User: A tryptophan near the start of the target chain marks the site covered by a 92-residue minibinder. The target is an Hpt domain-containing protein from Leptospiraceae.

Target: MNDPEDQAWLKDMIVSLLENMTVRMQNLTELVQSKEAKELQAELHQIKGVAANFGLAAMSKLVVEAEAKVKEGDIEGSVSLSIQVPPVWEETKKELQAKFK

Starting binder: NLIFERFKRLLHFIADEDDDEETKVILLSIILQALLNFAERNPPEDFTEDEVEDVLDIAVDIAKEIPGEEYEDMLDNKLDRFRRFIRFKFHR

Predicted structure:
């Protein structure tokens, strides 16, 4: 691909995803500490939607199960899975950032 | 419409790169979302169903080459939603 406008366009789309996920990860990290069940459930639902929409399969696996746990009242089980989500995102982020540097 | 040529060039770029499956799925999903956003924001007089289908055909070919049931399910769902939207937009 030798069209610089195409590369800039793709990079902008990737940056938008990275920015949104930064917010999602910050919120999740706070909720893992606060353990507020309704808010944790809502944030997990948001992350699940993004993961499904952008094909983030490893993340989707975690958040689907984490959301199921909080829905059934297993807050500690949900938190145990939720703390694994930011490291999975960091690996994906590294791959995407290496692609468009 | 020149945007569809850009979509096709980006899809060919994704197909030619030596990226792992997760990266290819993410990049493919980004491009499909951008195409869907364009189709949602623009009236059916600005482009043709054939222009969209040409891009989707390339995307389907790329998706078929990505191994993994979880990726197949996610991409199939996204493509099915897109095709339903396009059918609705052009066949009212």
């Amino acid at each position: 691909m030798n069209d610089p406008e195409d590369q800039a366009w793709l990079k902008d789309m990737i940056v938008s995803l990275l920015e949104n996920m930064t917010v999602r990860m910050q919120n999740l990290t706070e909720l893992v500490q606060s353990k507020e069940a309704k808010e944790l459930q809502a944030e997990l639902h948001q992350i699940k939607g993004v993961a499904a929409n952008f094909g983030l399969a490893a993340m989707s696996k975690l958040v689907v199960e984490a959301e199921a746990k909080v829905k059934e009242g297993d807050i500690e089980g949900s938190v145990s899975l939720s703390i694994q989500v930011p490291p999975v995102w960091e690996e994906t982020k590294k791959e995407l950032q290496a692609k468009f540097k | 419409n020149l945007i569809f040529e850009r979509f096709k060039r980006l899809l060919h770029f994704i197909a030619d790169e030596d990226d792992d499956e997760e990266t290819k799925v993410i990049l493919l999903s980004i491009i499909l979302q951008a195409l869907l956003n364009f189709a949602e924001r623009n009236p059916p007089e600005d482009f043709t169903e054939d222009e969209v289908e040409d891009v989707l055909d390339i995307a389907v070919d790329i998706a078929k080459e990505i191994p993994g049931e979880e990726y197949e399910d996610m991409l199939d769902n996204k493509l099915d939603r897109f095709r339903r939207f396009i059918r609705f937009k052009f066949h009212r």

How do they meet?

Advisor: The binder's first helix lies against the target's Trp9 and its acidic neighbours, and the following loop reaches target Lys99. The second helix covers a hydrophobic patch, while the fourth meets target residues Ala52 to Ala57. All structures and binding outcomes here are computed, not measured. Each design mutates the best binder so far, called the baseline.

User: What about alanine 34 to glutamine with arginine 81 to isoleucine?

Advisor: Ala34, in helix 2, touches target Trp9, while Arg81, in helix 4, has no consistent partner. The pair is predicted to be tolerated, and the baseline stays. Gln34 also reaches target Met13, but binder Gln33 loses its hydrogen bond to target Asn53, so gains and losses may cancel.

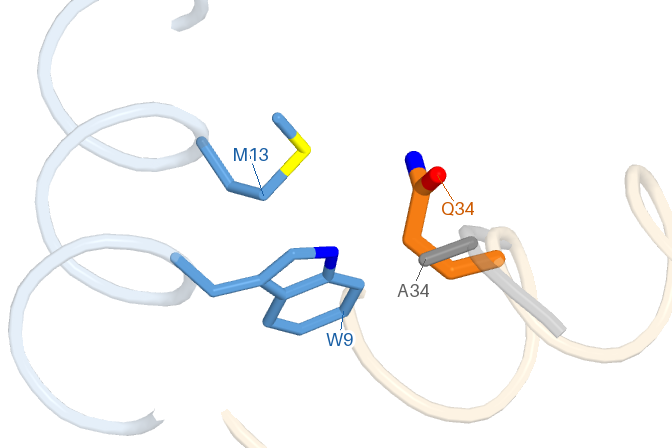
Alanine 34 to glutamine beside target Trp9 and Met13, with the old side chain gray, the new one orange and target residues blue. Throughout, dashed lines are the polar contacts of just the one model drawn; the discussion ignores those that don't recur across predictions.

User: And isoleucine 30 to methionine?

Advisor: Ile30, in helix 2, rests against target Met13, Ile14 and Phe54. Predicted affinity holds steady, so the baseline is unchanged. The longer methionine adds target Leu17, perhaps offset by the loss of hydrogen bonds to target Asn53 elsewhere.

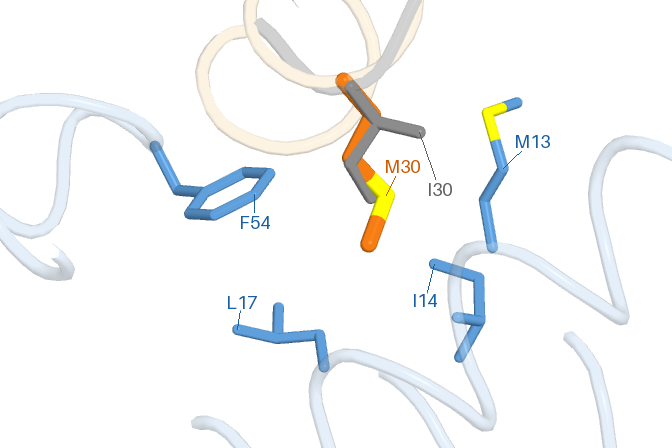
Isoleucine 30 to methionine among target Met13, Ile14, Leu17 and Phe54.

User: What follows from arginine 6 to aspartate with glutamate 17 to alanine?

Advisor: Both form salt bridges: Arg6 in helix 1 with target Glu5 and Asp6, and Glu17 in the loop with target Lys99. The modelled interface deteriorates sharply. The binder cannot be placed reliably, so its new contacts are unknown. Lost charge pairing is a plausible cause, though neither mutation can be singled out.

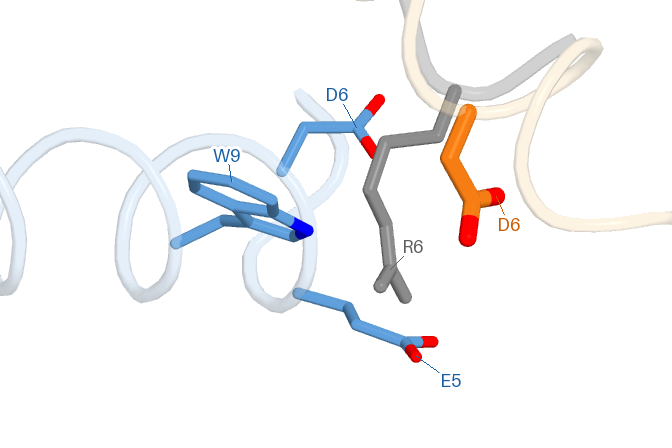
Arginine 6 to aspartate near target Glu5, Asp6 and Trp9.

User: How about arginine 6 to asparagine with serine 29 to alanine?

Advisor: Arg6 pairs with those target acids, and Ser29 in helix 2 touches target Phe54. Computed binding goes down steeply. Ala29 keeps its contact, but neutral Asn6 merely leans on target Asp6, and binder Arg9 loses its bridge to target Asp3. Weaker charge attraction probably contributes.

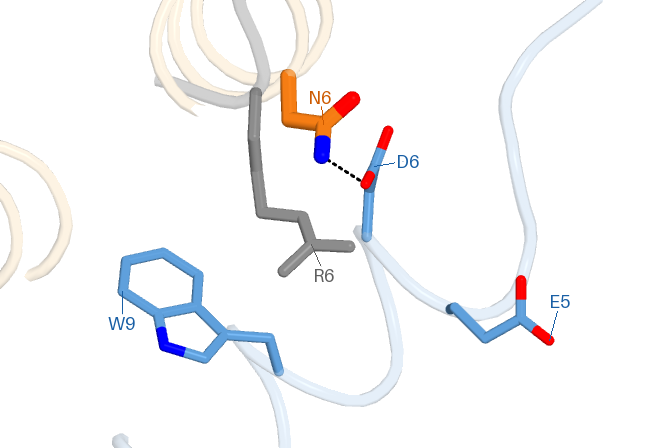
Arginine 6 to asparagine near target Glu5, Asp6 and Trp9.

User: What does isoleucine 26 to valine do?

Advisor: Ile26, in helix 2, sits against target Leu56 and Leu96. Predicted affinity rises, making this design the baseline. Valine keeps both partners, while binder Ile3 gains target Trp9 and binder Leu10 gains target Met13. Removing one carbon may let the helices settle differently.

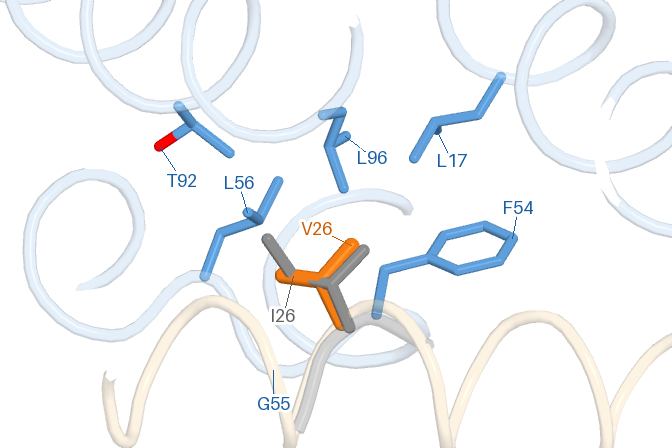
Isoleucine 26 to valine, with target neighbours including Leu56 and Leu96.

User: And phenylalanine 13 to tryptophan with aspartate 19 to valine?

Advisor: Phe13, in helix 1, touches target Met1, Leu10 and Lys99, and Asp19 in the loop forms a salt bridge with that lysine. Predicted affinity decreases. Trp13 adds target Phe100, but Val19 meets the lysine without a charge. The lost bridge may outweigh the extra aromatic contact.

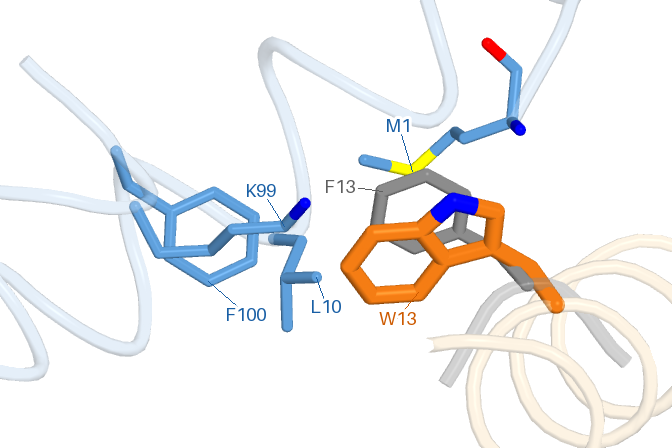
Phenylalanine 13 to tryptophan among target Met1, Leu10, Lys99 and Phe100.

User: What about aspartate 20 to serine?

Advisor: Asp20, in the loop, lies near another negative charge, target Glu95. The mutation is predicted to be damaging. Ser20 hydrogen-bonds to that glutamate, so local chemistry does not explain the result. The cause may lie farther away, where the helix 1 contacts that came with Val26 disappear.

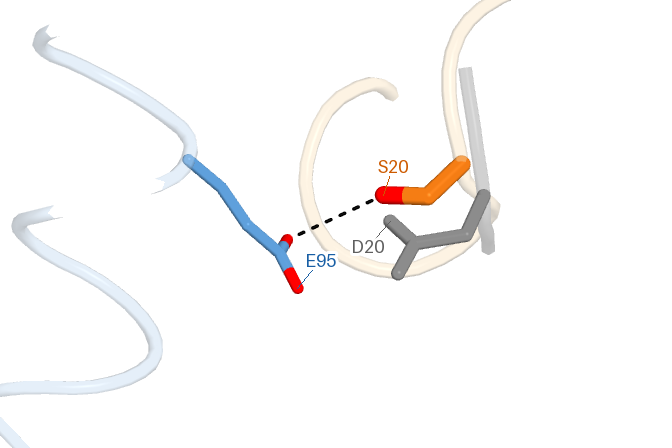
Aspartate 20 to serine beside target Glu95.

User: How does glutamate 22 to glutamine fare with lysine 78 to asparagine?

Advisor: Glu22, in helix 2, hydrogen-bonds to target Thr92, and Lys78, in helix 4, to target Asn53. The modelled interface improves, and both mutations join the baseline. Gln22 bonds to the target backbone at Gly55 and Ala57, and Asn78 does so at Ala52 and Asn53. Binder Arg81 also bonds to target Asn53. Amides both donate and accept hydrogen bonds, which probably suits this backbone, though their separate contributions are unknown.

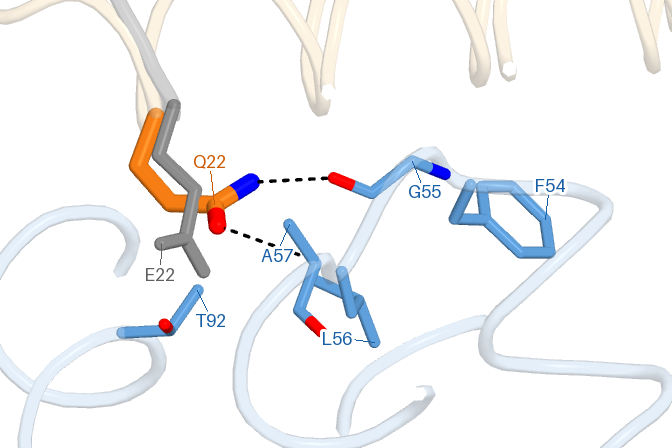
Glutamate 22 to glutamine near target Gly55, Leu56, Ala57 and Thr92.

User: What about phenylalanine 13 to tryptophan with isoleucine 30 to threonine?

Advisor: Phe13 now touches target Met1 and Leu10, and Ile30 touches target Met13, Ile14, Leu17 and Phe54. Computed binding stays level, and neither mutation is kept. Trp13 trades target Met1 for Asn2, Gln7, Lys99 and Phe100, while Thr30 trades target Leu17 and Phe54 for Leu10. The effects may be small or may cancel.

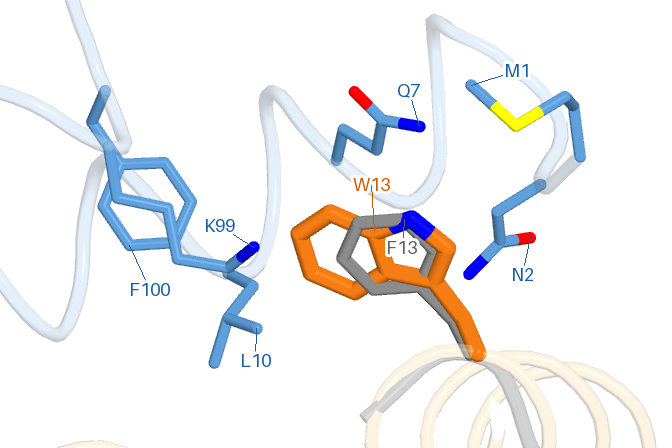
Phenylalanine 13 to tryptophan, with target neighbours including Asn2, Gln7 and Phe100.

User: And glutamate 17 to aspartate with leucine 27 to tryptophan?

Advisor: Glu17 pairs with target Lys99, and Leu27 in helix 2 nestles against target Ile14 and Leu96. Predicted affinity falls sharply. Asp17 keeps the bridge and Trp27 adds target Leu10, Lys99 and Phe100, but binder Gln22 loses target Leu56. The bulky ring may disturb the surrounding fit, though the shorter acid could also matter.

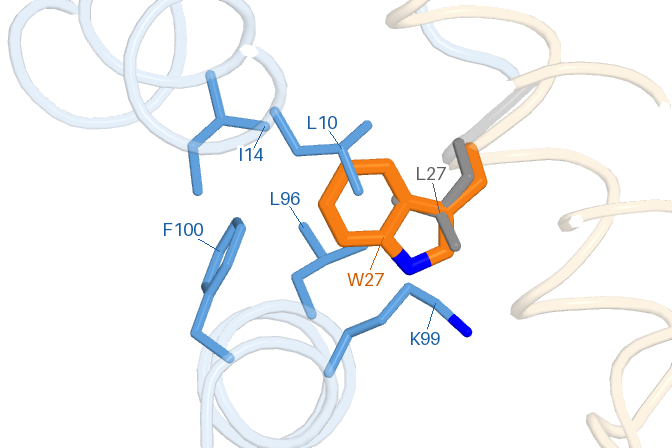
Leucine 27 to tryptophan among target Leu10, Ile14, Leu96, Lys99 and Phe100.

User: What happens with valine 26 to methionine and serine 29 to threonine?

Advisor: Val26 contacts target Leu96, and Ser29 contacts target Phe54. The pair is predicted to be severely damaging. Met26 adds target Leu56 and Thr92, and Thr29 adds target Asn53 and Gly55, yet binder Arg9 loses its bridge to target Asp3. Extra bulk on helix 2 may shift helix 1.

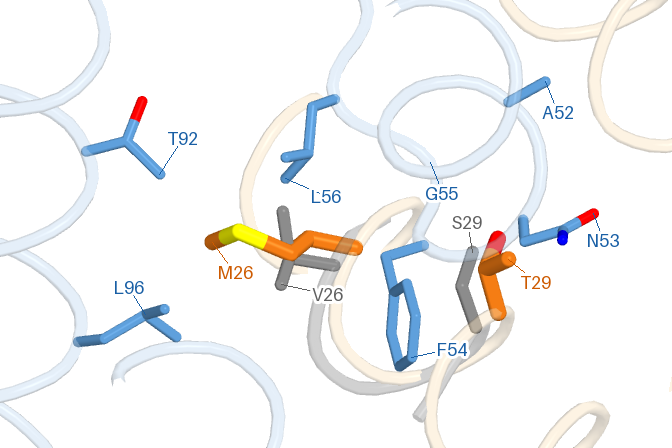
Valine 26 to methionine and serine 29 to threonine near target Asn53, Phe54, Leu56 and Leu96.

User: How about arginine 6 to glutamate with leucine 27 to valine?

Advisor: Arg6 bridges target Glu5 and Asp6 and touches Trp9, while Leu27 meets target Ile14 and Leu96. Computed binding goes down a long way. Glu6 puts a negative charge beside target Asp6, and Val27 shifts to target Leu10 and Phe100. Repulsion probably compounds the lost bridges, although the valine may share responsibility.

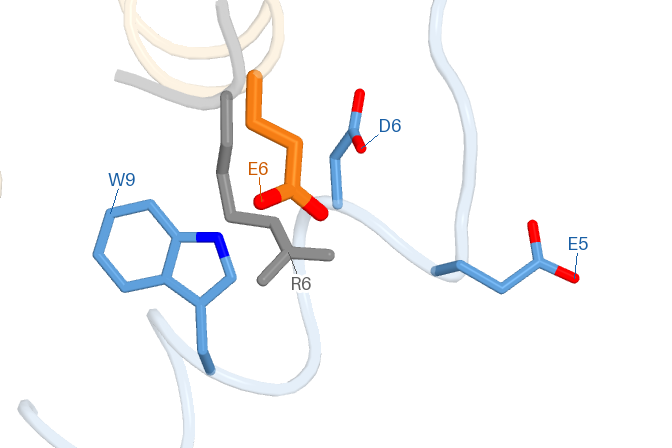
Arginine 6 to glutamate near target Glu5, Asp6 and Trp9.

User: And aspartate 18 to proline?

Advisor: Asp18, in the loop, makes no lasting contact with the target. Predicted affinity is essentially unchanged, and the baseline stands. Proline finds no partner either, which may be why the swap matters little.

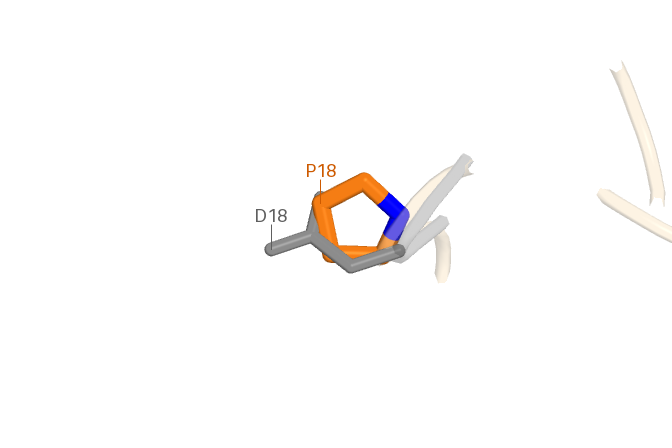
Aspartate 18 to proline, with no target residue near enough to draw.

User: What about phenylalanine 7 to methionine with isoleucine 30 to threonine?

Advisor: Phe7, in helix 1, lies against target Trp9, and Ile30 against target Met13, Ile14, Leu17 and Phe54. Predicted affinity increases, and this design becomes the baseline. Met7 stays on the tryptophan, Thr30 meets target Leu10, Met13 and Ile14, and binder Leu27 gains target Lys99 and Phe100. A flexible methionine and a smaller threonine may ease the fit together, but neither appears alone in any design.

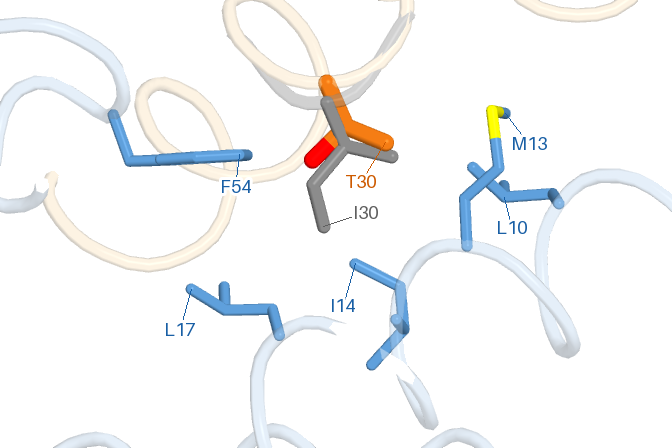
Isoleucine 30 to threonine among target Leu10, Met13, Ile14, Leu17 and Phe54.

User: What does tyrosine 71 to alanine do?

Advisor: Tyr71, in helix 4, covers target Ala57. The modelled interface deteriorates. Ala71 no longer holds that contact, binder Gln22 loses target Leu56 and Ala57, and binder Met74 loses target Ala52. The ring probably supports its neighbours as well as touching the target.

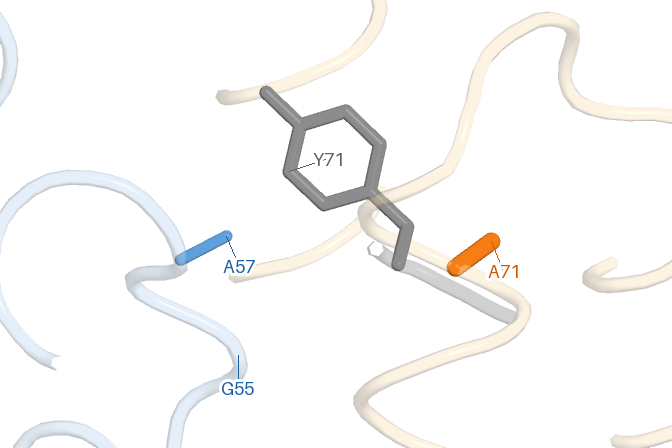
Tyrosine 71 to alanine near target Gly55 and Ala57.

User: And arginine 9 to histidine?

Advisor: Arg9, in helix 1, forms salt bridges with target Asp3 and Asp6. The mutation is predicted to be tolerated, though it is not carried forward. His9 only grazes target Met1 and Asp6, while binder Leu10 gains target Gln7. These particular bridges therefore seem dispensable.

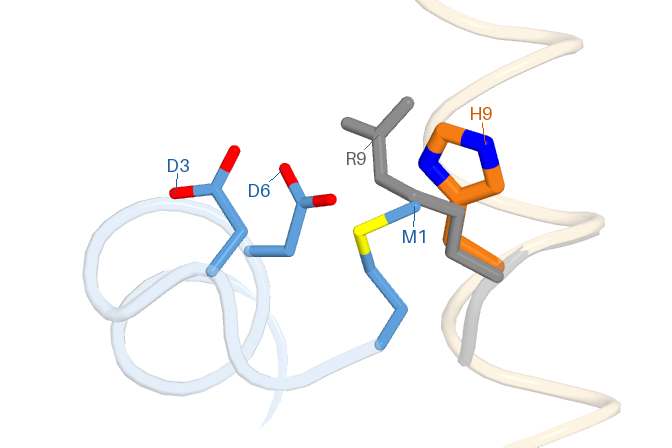
Arginine 9 to histidine near target Met1, Asp3 and Asp6.

User: How does glutamate 17 to arginine fare?

Advisor: Glu17 pairs with target Lys99 from the loop. Computed binding goes down. Arg17 hardly meets the lysine, and binder Phe13 and Leu27 lose it, although binder Thr23 gains it. Reversing the charge probably removes an attraction that holds the lysine in place.

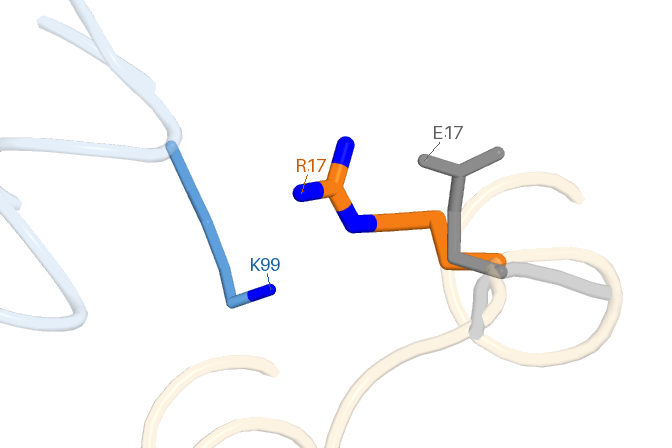
Glutamate 17 to arginine beside target Lys99.

User: What about aspartate 20 to phenylalanine with valine 25 to aspartate?

Advisor: Asp20 sits near target Glu95, and Val25 in helix 2 rests on target Gly55. Predicted affinity falls steeply. Phe20 leans on target Lys99, which loses its salt bridges to binder Glu17 and Asp19. Asp25 only brushes target Phe54 and Gly55. Both the disturbed loop and a charge beside a nonpolar surface could contribute.

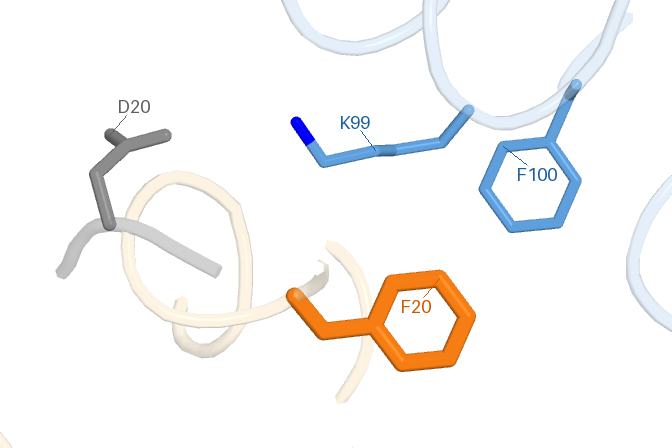
Aspartate 20 to phenylalanine near target Lys99 and Phe100, with the old binder superimposed on the new pose.

User: Which design is best overall?

Advisor: It combines phenylalanine 7 to methionine, glutamate 22 to glutamine, isoleucine 26 to valine, isoleucine 30 to threonine and lysine 78 to asparagine. The modelled interface improves greatly over the start and is predicted with confidence.

Final binder: NLIFERMKRLLHFIADEDDDEQTKVVLLSTILQALLNFAERNPPEDFTEDEVEDVLDIAVDIAKEIPGEEYEDMLDNNLDRFRRFIRFKFHR

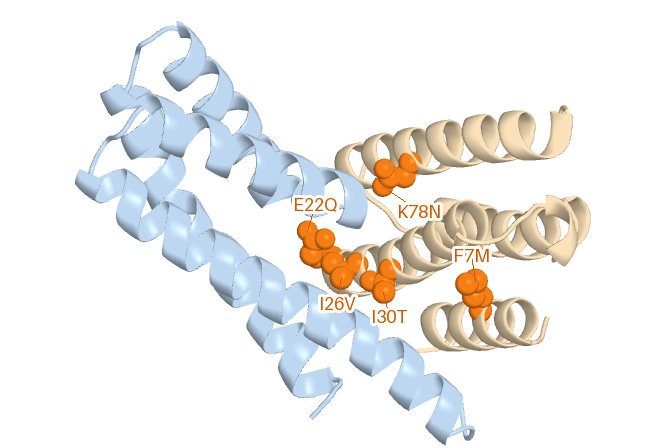
The final complex, with the target pale blue, the binder pale orange and its mutated side chains as orange spheres.

User: What does this target want from a binder?

Advisor: The predictions favor a hydrophobic centre flanked by complementary charges. Binder Ile3, Met7, Leu10 and Ala34 surround target Trp9. Binder Arg6 supplies a positive charge for target Glu5 and Asp6, while the binder's acidic Glu17 and Asp19 hold target Lys99.

Along helix 2 they favor modest side chains: Val25, Val26, Leu27, Ser29 and Thr30. Against the target stretch from Ala52 to Ala57, they favor backbone-bonding amides at binder positions 22 and 78, supported by the Tyr71 ring and nonpolar Met74.

They disfavor a positive charge at binder position 17, serine at 20 and alanine at 71. On evidence from paired mutations only, it also seems best to avoid removing binder Arg6 or Asp19, placing an acid at 25, or enlarging 26, 27 and 29, where added contacts accompany much lower predicted affinity.